Designing a minibinder for a thioredoxin domain-containing protein

Target, a thioredoxin domain-containing protein: MIELLFFTGKTCGVCKALKPKLLEAVQGNFPKVNIRVVDVEEEVEFTGQSMVFTLPVVIIKVDGREMARFARSFAVYEVLDKLKRLGGK

Starting binder and first reference: MRNLVKKLAKKAGIKKISPGEIFRIFDYMEEVAAKAAKGEPEEDEEDAKEVEAILNDPEKKKEMYNLLIEILKEQ

Modelled complex:
Amino acid sequence: MIELLFFTGKTCGVCKALKPKLLEAVQGNFPKVNIRVVDVEEEVEFTGQSMVFTLPVVIIKVDGREMARFARSFAVYEVLDKLKRLGGK
Amino acid sequence: MRNLVKKLAKKAGIKKISPGEIFRIFDYMEEVAAKAAKGEPEEDEEDAKEVEAILNDPEKKKEMYNLLIEILKEQ
């Protein structure tokens, strides 16, 4: 089971611009990937436990194990390419 | 580490720490480290060295984050 965690915040302009593009692309290309949007201002302790200290961050987990992490500056296609390599469907 | 947090917050213009300001403090720490790497003068060289030590140690980054959470809850 592949899960994508998208860490975002209310004051993160880059996150606001990235969110619709990322979610649409992932859902369209990998409809079976579970997407969880994490608001770092609401889930402060989970964010720290995830070692997320900057925004935006995408973490890809396979069967609960972190397999990839993208932080600060990355393109949607990099996330899609990694999902494909990890067997996302 | 509390003394460093107070200095960083003051220099960043942060009077009250909120969940969003935690990320601003980390961003400011990256700026401090970047200036130090270029050899640019820094007002407090010992603070810059402590910042670099924290940023290079995942355990210290987590400790810093947890300290900021404690401060946020105390306010």
């Amino acid at each position: 089971m592949i899960e994508l965690l998208f860490f975002t915040g209310k004051t993160c302009g880059v996150c606001k611009a990235l969110k619709p593009k990322l979610l649409e692309a992932v859902q369209g290309n990998f409809p079976k990937v579970n997407i969880r949007v994490v608001d770092v201002e609401e889930e402060v302790e989970f964010t720290g436990q995830s070692m997320v200290f900057t925004l935006p961050v995408v973490i890809i987990k396979v069967d609960g194990r972190e397999m990839a992490r993208f932080a600060r500056s990355f393109a949607v296609y990099e996330v899609l390419d990694k999902l494909k390599r990890l067997g996302g469907k | 580490m509390r003394n460093l947090v107070k200095k960083l917050a003051k220099k960043a213009g942060i009077k009250k720490i909120s969940p969003g300001e935690i990320f601003r403090i980390f961003d400011y720490m990256e700026e401090v480290a970047a200036k130090a790497a270029k050899g640019e003068p820094e007002e407090d060289e010992e603070d810059a060295k402590e910042v670099e030590a924290i940023l290079n140690d995942p355990e210290k980054k987590k400790e810093m984050y947890n300290l900021l959470i404690e401060i946020l809850k105390e306010q």

All structures and shifts in binding described here are computed predictions, unconfirmed by measurement.

1. In the binder, Phe26 rests against target Phe53, Asp27 forms a salt bridge with target Arg72, and Glu30 has no lasting partner. Is Phe26Leu + Asp27Thr + Glu30Ala predicted to hurt binding? No, it is essentially neutral, and the reference stays. Leu26 still meets target Phe53, while binder Phe23 trades target Val52 for Thr47. The salt bridge disappears, which suggests that it is dispensable in this setting.

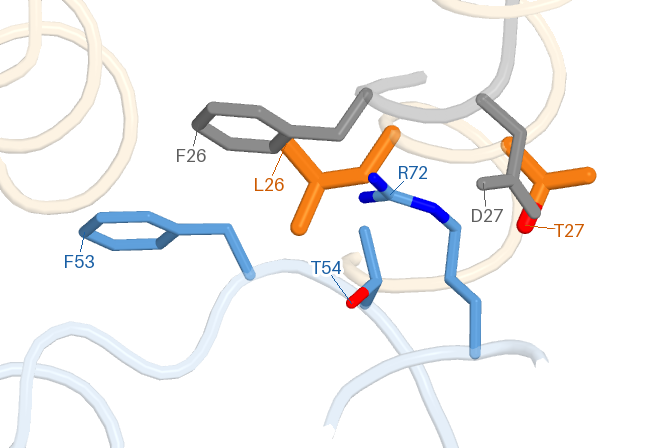
Phe26Leu and Asp27Thr near target Phe53, Thr54 and Arg72, with old side chains in gray, new ones in orange and target residues in blue. Only one of the repeated predictions is pictured each time, with dashes for its possible hydrogen bonds; some don't hold up in repeat predictions, and the text doesn't count them.

2. Binder Lys62 touches target Met51. Binder Tyr65 lies against target Val44, Gly48 and Phe53 and hydrogen-bonds to the Val44 backbone. What verdict would you give Lys62Gln + Tyr65Ser? Unfavourable; predicted binding goes down, and the changes are dropped. No reliable bound arrangement emerges. Serine is probably too short to replace either the ring or its distant hydroxyl, although the two changes cannot be separated.

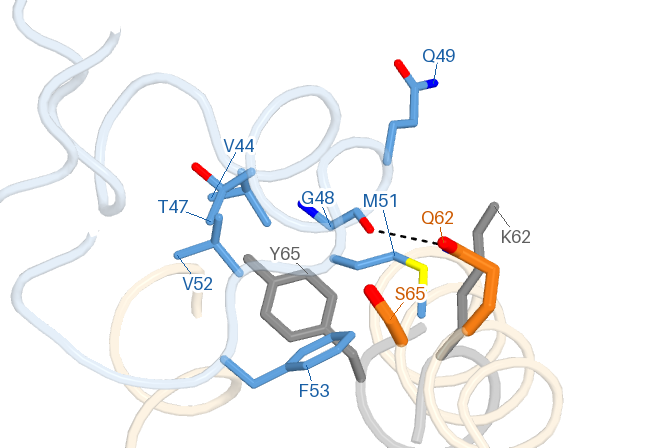
Tyr65Ser and Lys62Gln with target Val44, Gly48, Met51 and Phe53.

3. Binder Phe23 spans target Val40, Val52, Phe53, Thr54 and Leu55, and binder Lys62 meets target Met51. Would Phe23Ile + Lys62Leu disrupt binding? No, it enhances predicted binding, and this design becomes the reference. Ile23 keeps target Phe53, Thr54 and Leu55, Leu62 keeps target Met51, and binder Tyr65 adds target Thr47. Leucine may suit the nonpolar methionine better than lysine does, or isoleucine may fit its patch more comfortably.

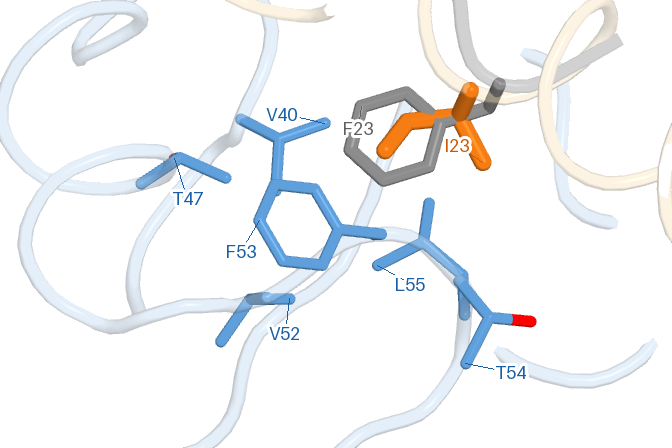
Phe23Ile among target Val40, Val52, Phe53, Thr54 and Leu55.

4. Binder Ile69 touches target Val44, whereas binder Lys11 and Leu68 make no sustained contact. After Lys11Arg + Leu68Ile + Ile69Val, does the binder hold the target more or less avidly? More avidly, the prediction says, and all three changes carry forward. Val69 still touches target Val44, and the other two remain off the interface, so the contacts do not explain the gain.

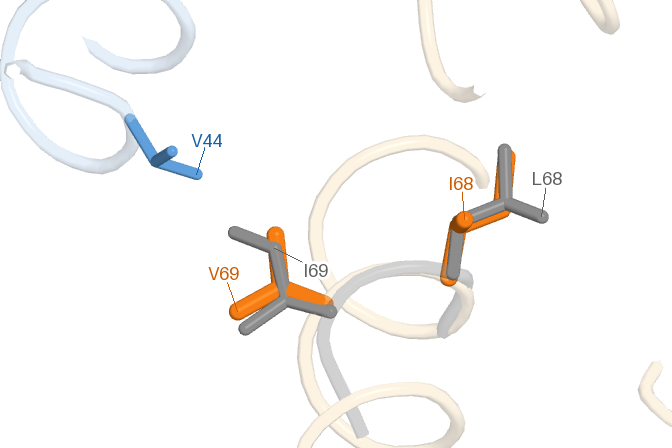
Ile69Val and Leu68Ile with target Val44.

5. Binder Pro19 sits against target Glu41 and Val44, and binder Phe26 against target Phe53. Does Pro19Ala + Phe26Leu hurt binding? Yes, predicted binding suffers, and the reference stands. Ala19 keeps only target Glu41, and Leu26 stays on target Phe53. Binder Ile22 now reaches target Val44, and binder Asp27 hydrogen-bonds to target Thr54. Since Phe26Leu is part of the neutral design 1, the loss of proline's packing is the likelier cause.

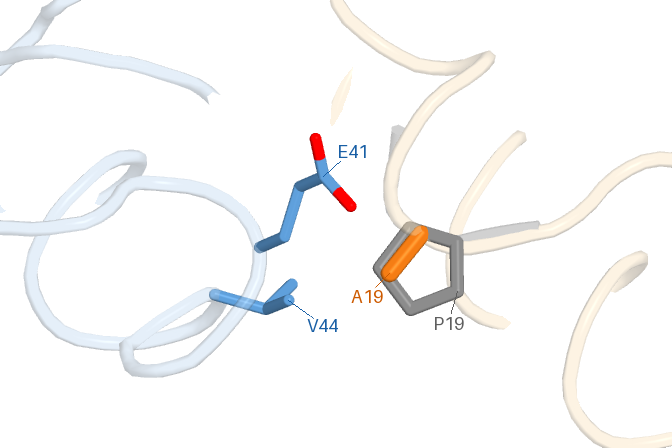
Pro19Ala beside target Glu41 and Val44.

6. On the binder's fourth helix, Lys61 touches target Phe53, Tyr65 bonds to the backbone of target Val44, and Val69 leans on that same valine. How would you judge Lys61Met + Tyr65Phe + Val69Ile? Strongly unfavourable; computed binding falls steeply, and nothing is kept. All three positions retain their packing partners, but phenylalanine has no hydroxyl for the backbone bond. That loss probably matters, and the other changes, one of which undoes part of design 4, may add to it.

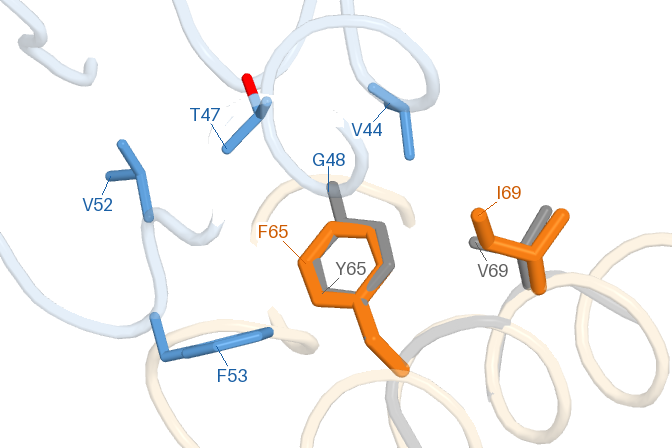
Tyr65Phe and Val69Ile with target Val44, Thr47, Gly48 and Phe53.

7. Binder Glu21 and Glu70 lie in helices and Glu42 in a loop, none in steady contact with the target. Would Glu21Asp + Glu42Val + Glu70Lys disrupt binding? No, modelled binding improves, making this the reference. The new residues also lack target partners, so direct contacts offer no explanation. One possibility is that a less negative binder is more compatible with the acidic stretch around target Glu41 and Glu45.

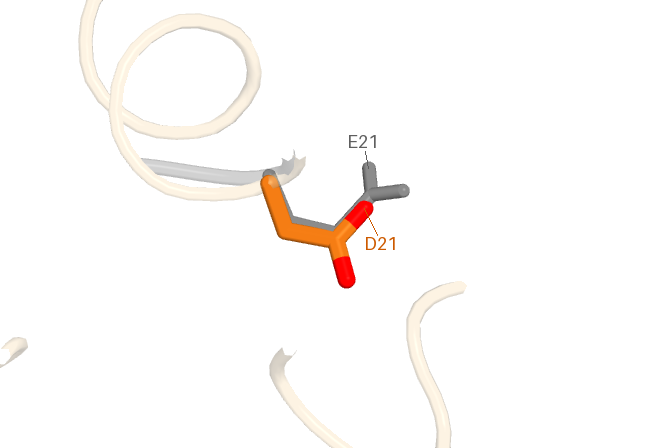
Glu21Asp, with no target residue near enough to be drawn.

8. Binder Ile23 covers target Phe53, Thr54 and Leu55, binder Lys61 flanks that Phe53, and binder Tyr65 bonds to target Val44. After Ile23Leu + Lys61Leu + Tyr65Phe, is binding expected to be more or less avid? Less avid, so the reference holds. Leu23 adds target Val40 and Leu61 keeps target Phe53, but the hydrogen bond vanishes, and binder Pro19 and Val69 both lose target Val44. The tyrosine hydroxyl may help seat this whole edge of the interface.

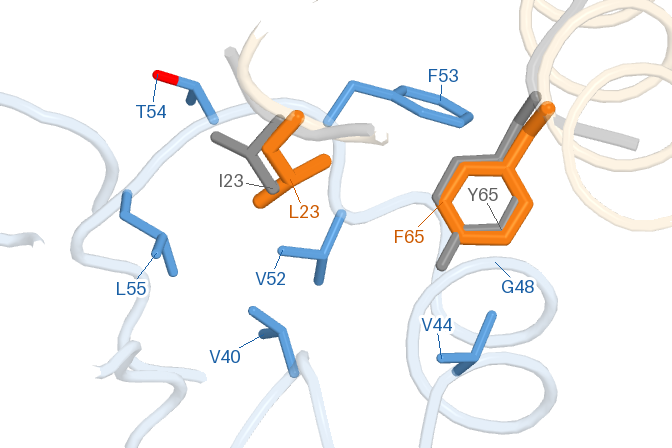
Tyr65Phe and Ile23Leu with target Val40, Val44, Phe53 and Leu55.

9. On the binder's second helix, Phe26 meets target Phe53 and Asp27 pairs with target Arg72. Before you order Phe26Trp + Asp27Thr, should you expect it to hurt binding? Yes, predicted binding suffers badly, and the design is set aside. Trp26 still meets target Phe53, binder Glu30 takes over the salt bridge, and binder Pro19 loses target Val44. Asp27Thr is tolerated in design 1, so suspicion falls on tryptophan, whose bulk may shift the helix.

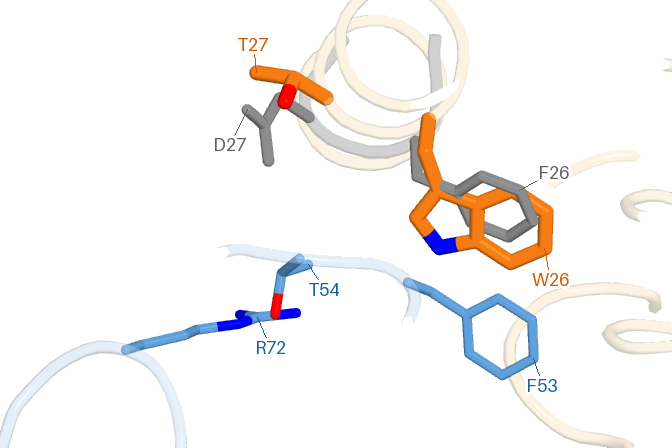
Phe26Trp and Asp27Thr near target Phe53, Thr54 and Arg72.

10. Binder Pro19 contacts target Glu41 and Val44, while binder Phe26 adjoins target Phe53. What is your verdict on Pro19Val + Phe26Asp? Very unfavourable; predicted binding drops sharply, and the reference is unchanged. The binder cannot be placed with confidence, so its new contacts are unknown. A carboxylate beside a nonpolar ring would plausibly be costly, though valine may share the blame.

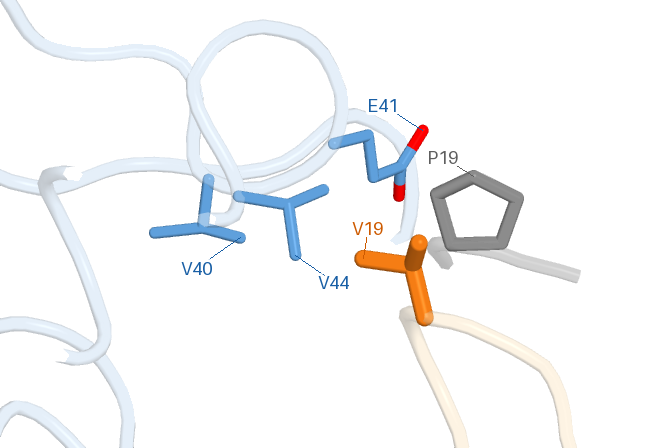
Pro19Val with target Val40, Glu41 and Val44.

11. Would Phe26Val + Asp27Glu, which replaces the binder's ring beside target Phe53 and its partner for target Arg72, disrupt binding? Yes, modelled binding is severely disrupted, and neither change is retained. Val26 only grazes target Phe53, and Glu27 finds no stable partner, leaving the salt bridge to binder Glu30. Binder Pro19 also slips off target Val44. Valine is nonpolar but seems too short for this position.

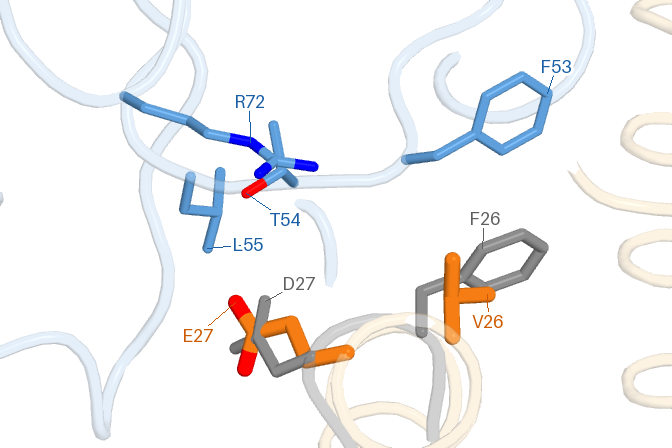
Asp27Glu and Phe26Val near target Phe53, Thr54, Leu55 and Arg72.

12. Binder Phe26 touches target Phe53, and binder Lys73 forms a salt bridge with target Glu45. After Phe26Tyr + Lys73Asn, does the binder bind more or less avidly? Apparently neither; predicted binding is about the same, and the reference remains. Tyr26 preserves the aromatic contact, and Asn73 gives up the bridge. A ring of similar size seems acceptable, and the charge pair appears to contribute little.

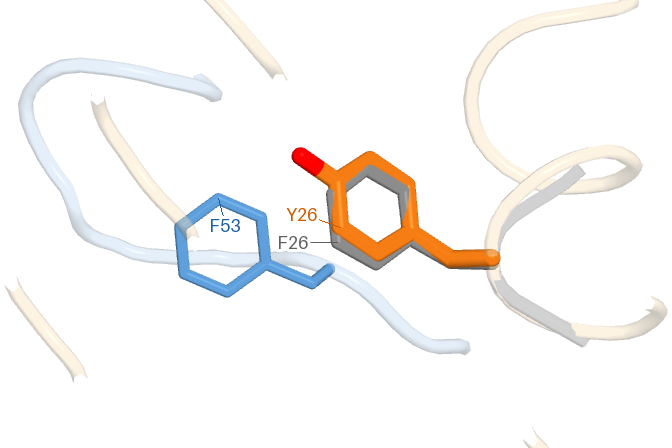
Phe26Tyr beside target Phe53.

13. Binder Ile23 lies on target Phe53, Thr54 and Leu55, binder Glu30 brushes target Arg72, and binder Lys61 borders target Phe53. Does Ile23Leu + Glu30Asp + Lys61Gly hurt binding? No, the prediction is essentially neutral, and the reference is kept. Leu23 adds target Val40 and Asp30 forms a salt bridge with target Arg72, while Gly61 scarcely reaches target Phe53. Either gains offset losses or each effect is small.

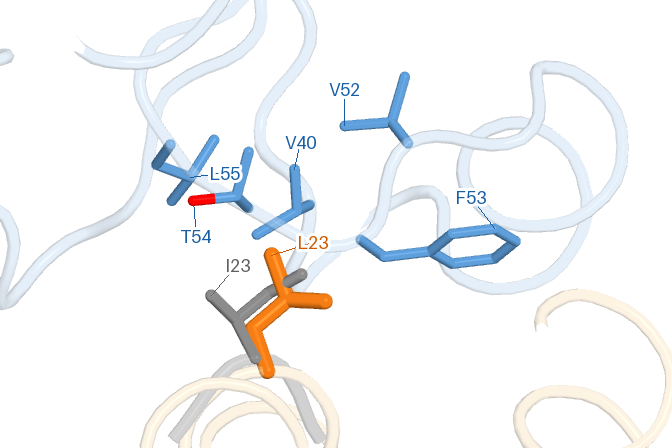
Ile23Leu among target Val40, Val52, Phe53, Thr54 and Leu55.

14. Binder Phe26, Lys61 and Tyr65 surround target Phe53, with the tyrosine also bonded to target Val44. What verdict does Phe26Tyr + Lys61Leu + Tyr65Phe deserve? Unfavourable; computed binding goes down, and the design is discarded. All three still touch target Phe53, but target Val44 loses the hydrogen bond and its contacts with binder Pro19 and Val69. This echoes design 8 and again implicates the hydroxyl, although both designs also contain Lys61Leu.

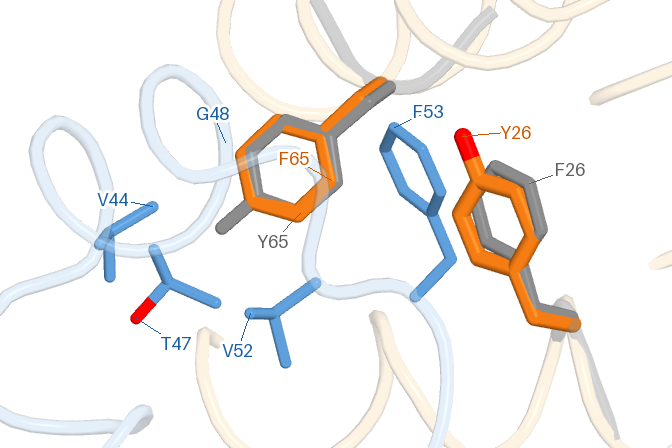
Tyr65Phe and Phe26Tyr with target Val44, Thr47, Gly48 and Phe53.

15. In the reference, Leu62 lies against target Gly48 and Met51, and Tyr65 against target Val44, Thr47, Gly48 and Phe53. Would Leu62Glu + Tyr65His disrupt binding? Yes, predicted binding is greatly weakened, so the reference stays. Glu62 keeps only target Met51, and His65 loses target Thr47 and the backbone bond. Histidine probably lacks the reach, and glutamate may be poorly suited to a largely nonpolar patch.

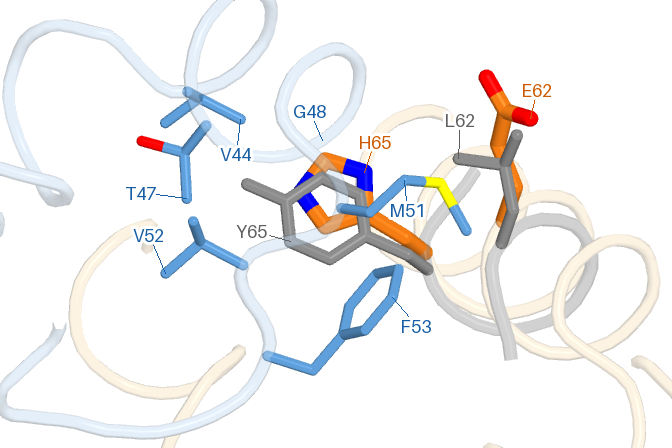
Tyr65His and Leu62Glu with target Val44, Thr47, Gly48, Met51 and Phe53.

16. Binder Ile23 meets target Phe53, Thr54 and Leu55, binder Pro58 skims target Met51, and binder Tyr65 extends from target Phe53 to Val44. Does Ile23Trp + Pro58Asp + Tyr65Lys make binding more or less avid? Far less avid, by prediction, and it goes no further. Trp23 leaves target Phe53 and reaches target Thr11 and Cys12, Asp58 contacts target Met51, and Lys65 retains only target Phe53. Binder Glu30 settles against target Arg72, but binder Pro19 and Val69 lose their partners. Added bulk at 23 and a missing ring at 65 may together unseat the binder.

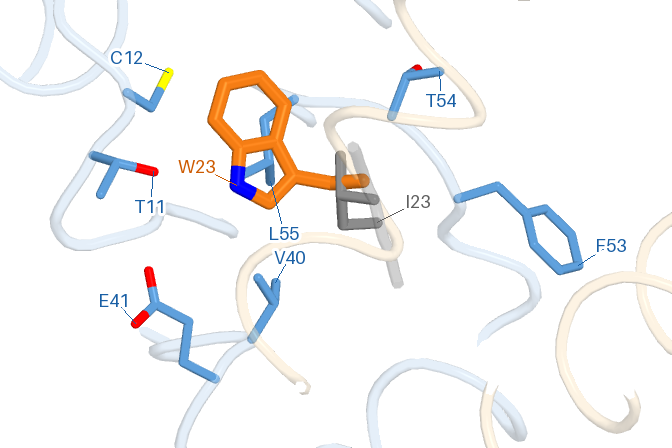
Ile23Trp with target Thr11, Cys12, Phe53, Thr54 and Leu55.

17. Binder Ile23 reaches target Phe53, Thr54 and Leu55, binder Asp27 pairs with target Arg72, and binder Pro58 lightly meets target Met51. Will Ile23Val + Asp27Ser + Pro58Glu hurt binding? Yes, modelled binding suffers, and the changes are left behind. Val23 loses target Phe53, Ser27 merely brushes target Thr54, and Glu58 rests on target Met51. Binder Val69 and Lys73 also disengage. As each lost salt bridge seems expendable in an earlier design, the shorter side chain at 23 is a plausible cause.

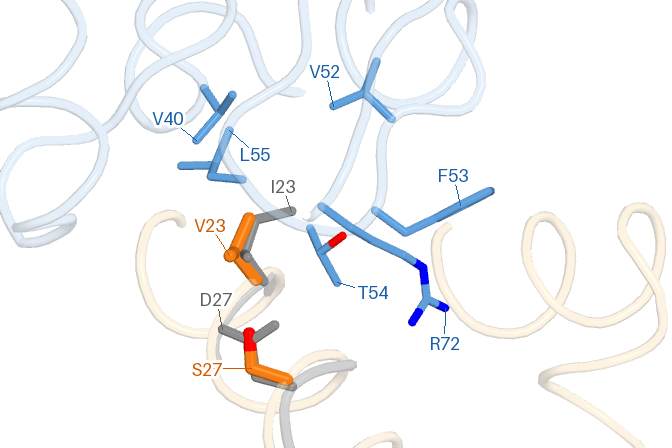
Ile23Val and Asp27Ser near target Phe53, Thr54, Leu55 and Arg72.

18. Binder Pro19 touches target Glu41 and Val44, and binder Leu62 touches target Gly48 and Met51. What verdict would you give Pro19Thr + Leu62Tyr? Favourable; predicted binding goes up, and this becomes the reference. Both positions keep their partners, while Thr19 adds a hydrogen bond to the backbone of target Glu41 and Tyr62 extends to target Gln49. Either the new bond or the broader ring could account for the gain, which comes despite binder Lys73 losing its salt bridge.

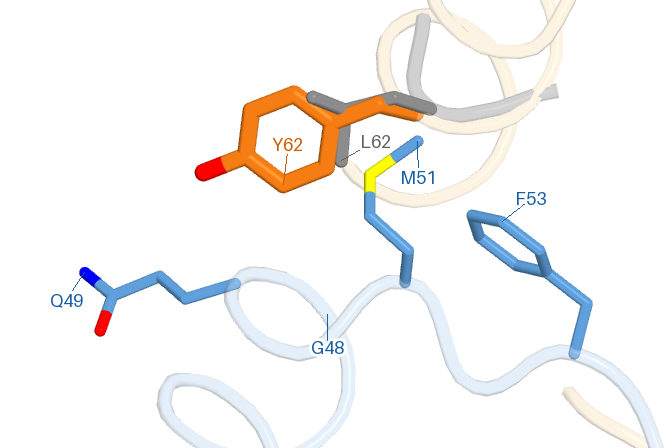
Leu62Tyr beside target Gly48, Gln49, Met51 and Phe53.

19. Binder Glu30 and Pro58 make glancing contact with target Arg72 and Met51 respectively, while binder Tyr65 bonds to target Val44 and covers target Thr47, Gly48 and Phe53. Would Glu30Asn + Pro58Ala + Tyr65Leu disrupt binding? Yes, predicted binding is heavily disrupted, and the reference stands. No dependable model of the complex results. Leucine offers neither ring nor hydroxyl, making it the likeliest cause, since the other two positions hardly engage the target.

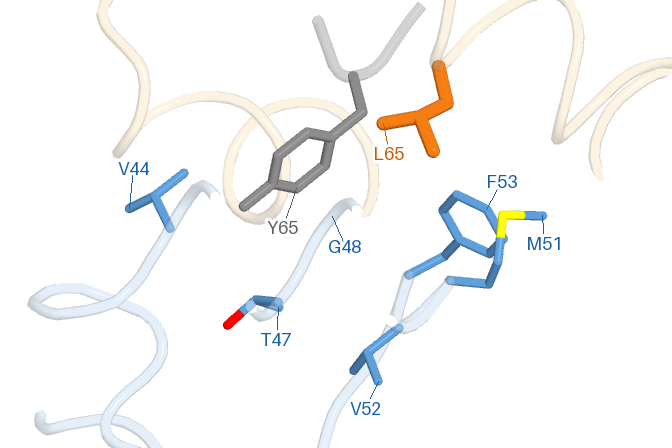
Tyr65Leu with target Val44, Thr47, Gly48 and Phe53.

Design 18 is the best overall, with a confidently modelled interface and far better predicted binding than the start. It accumulates the changes of designs 3, 4, 7 and 18: Lys11Arg + Pro19Thr + Glu21Asp + Phe23Ile + Glu42Val + Lys62Tyr + Leu68Ile + Ile69Val + Glu70Lys.

Its sequence: MRNLVKKLAKRAGIKKISTGDIIRIFDYMEEVAAKAAKGEPVEDEEDAKEVEAILNDPEKKYEMYNLIVKILKEQ

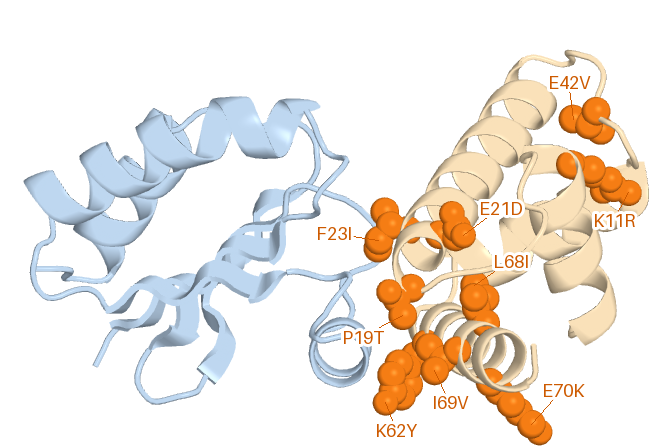
The final complex, with the target in pale blue, the binder in pale orange and side chains that differ from the start as orange spheres.

The predictions favour a binder that surrounds target Phe53 using positions 23, 26, 61 and 65, and that hydrogen-bonds to the target backbone at Glu41 and Val44. Tyrosine at binder position 65 is the clearest preference, supplying both a ring and a hydroxyl. Every design that replaces it fares worse, although none replaces it alone.

Elsewhere on the binder, the predictions favour a medium aliphatic residue at 23, isoleucine or perhaps leucine, and phenylalanine at 26, where tyrosine and possibly leucine are tolerated. Threonine at 19 together with tyrosine at 62 gives the best computed fit along the target from Glu41 to Met51. Position 61 appears less demanding, as do the salt bridges to target Arg72 and Glu45. The choices to avoid, each judged in combination with others, are tryptophan or valine at 23 or 26, an acidic side chain at 26 or 62, alanine or valine at 19, and any loss of the binder's Tyr65.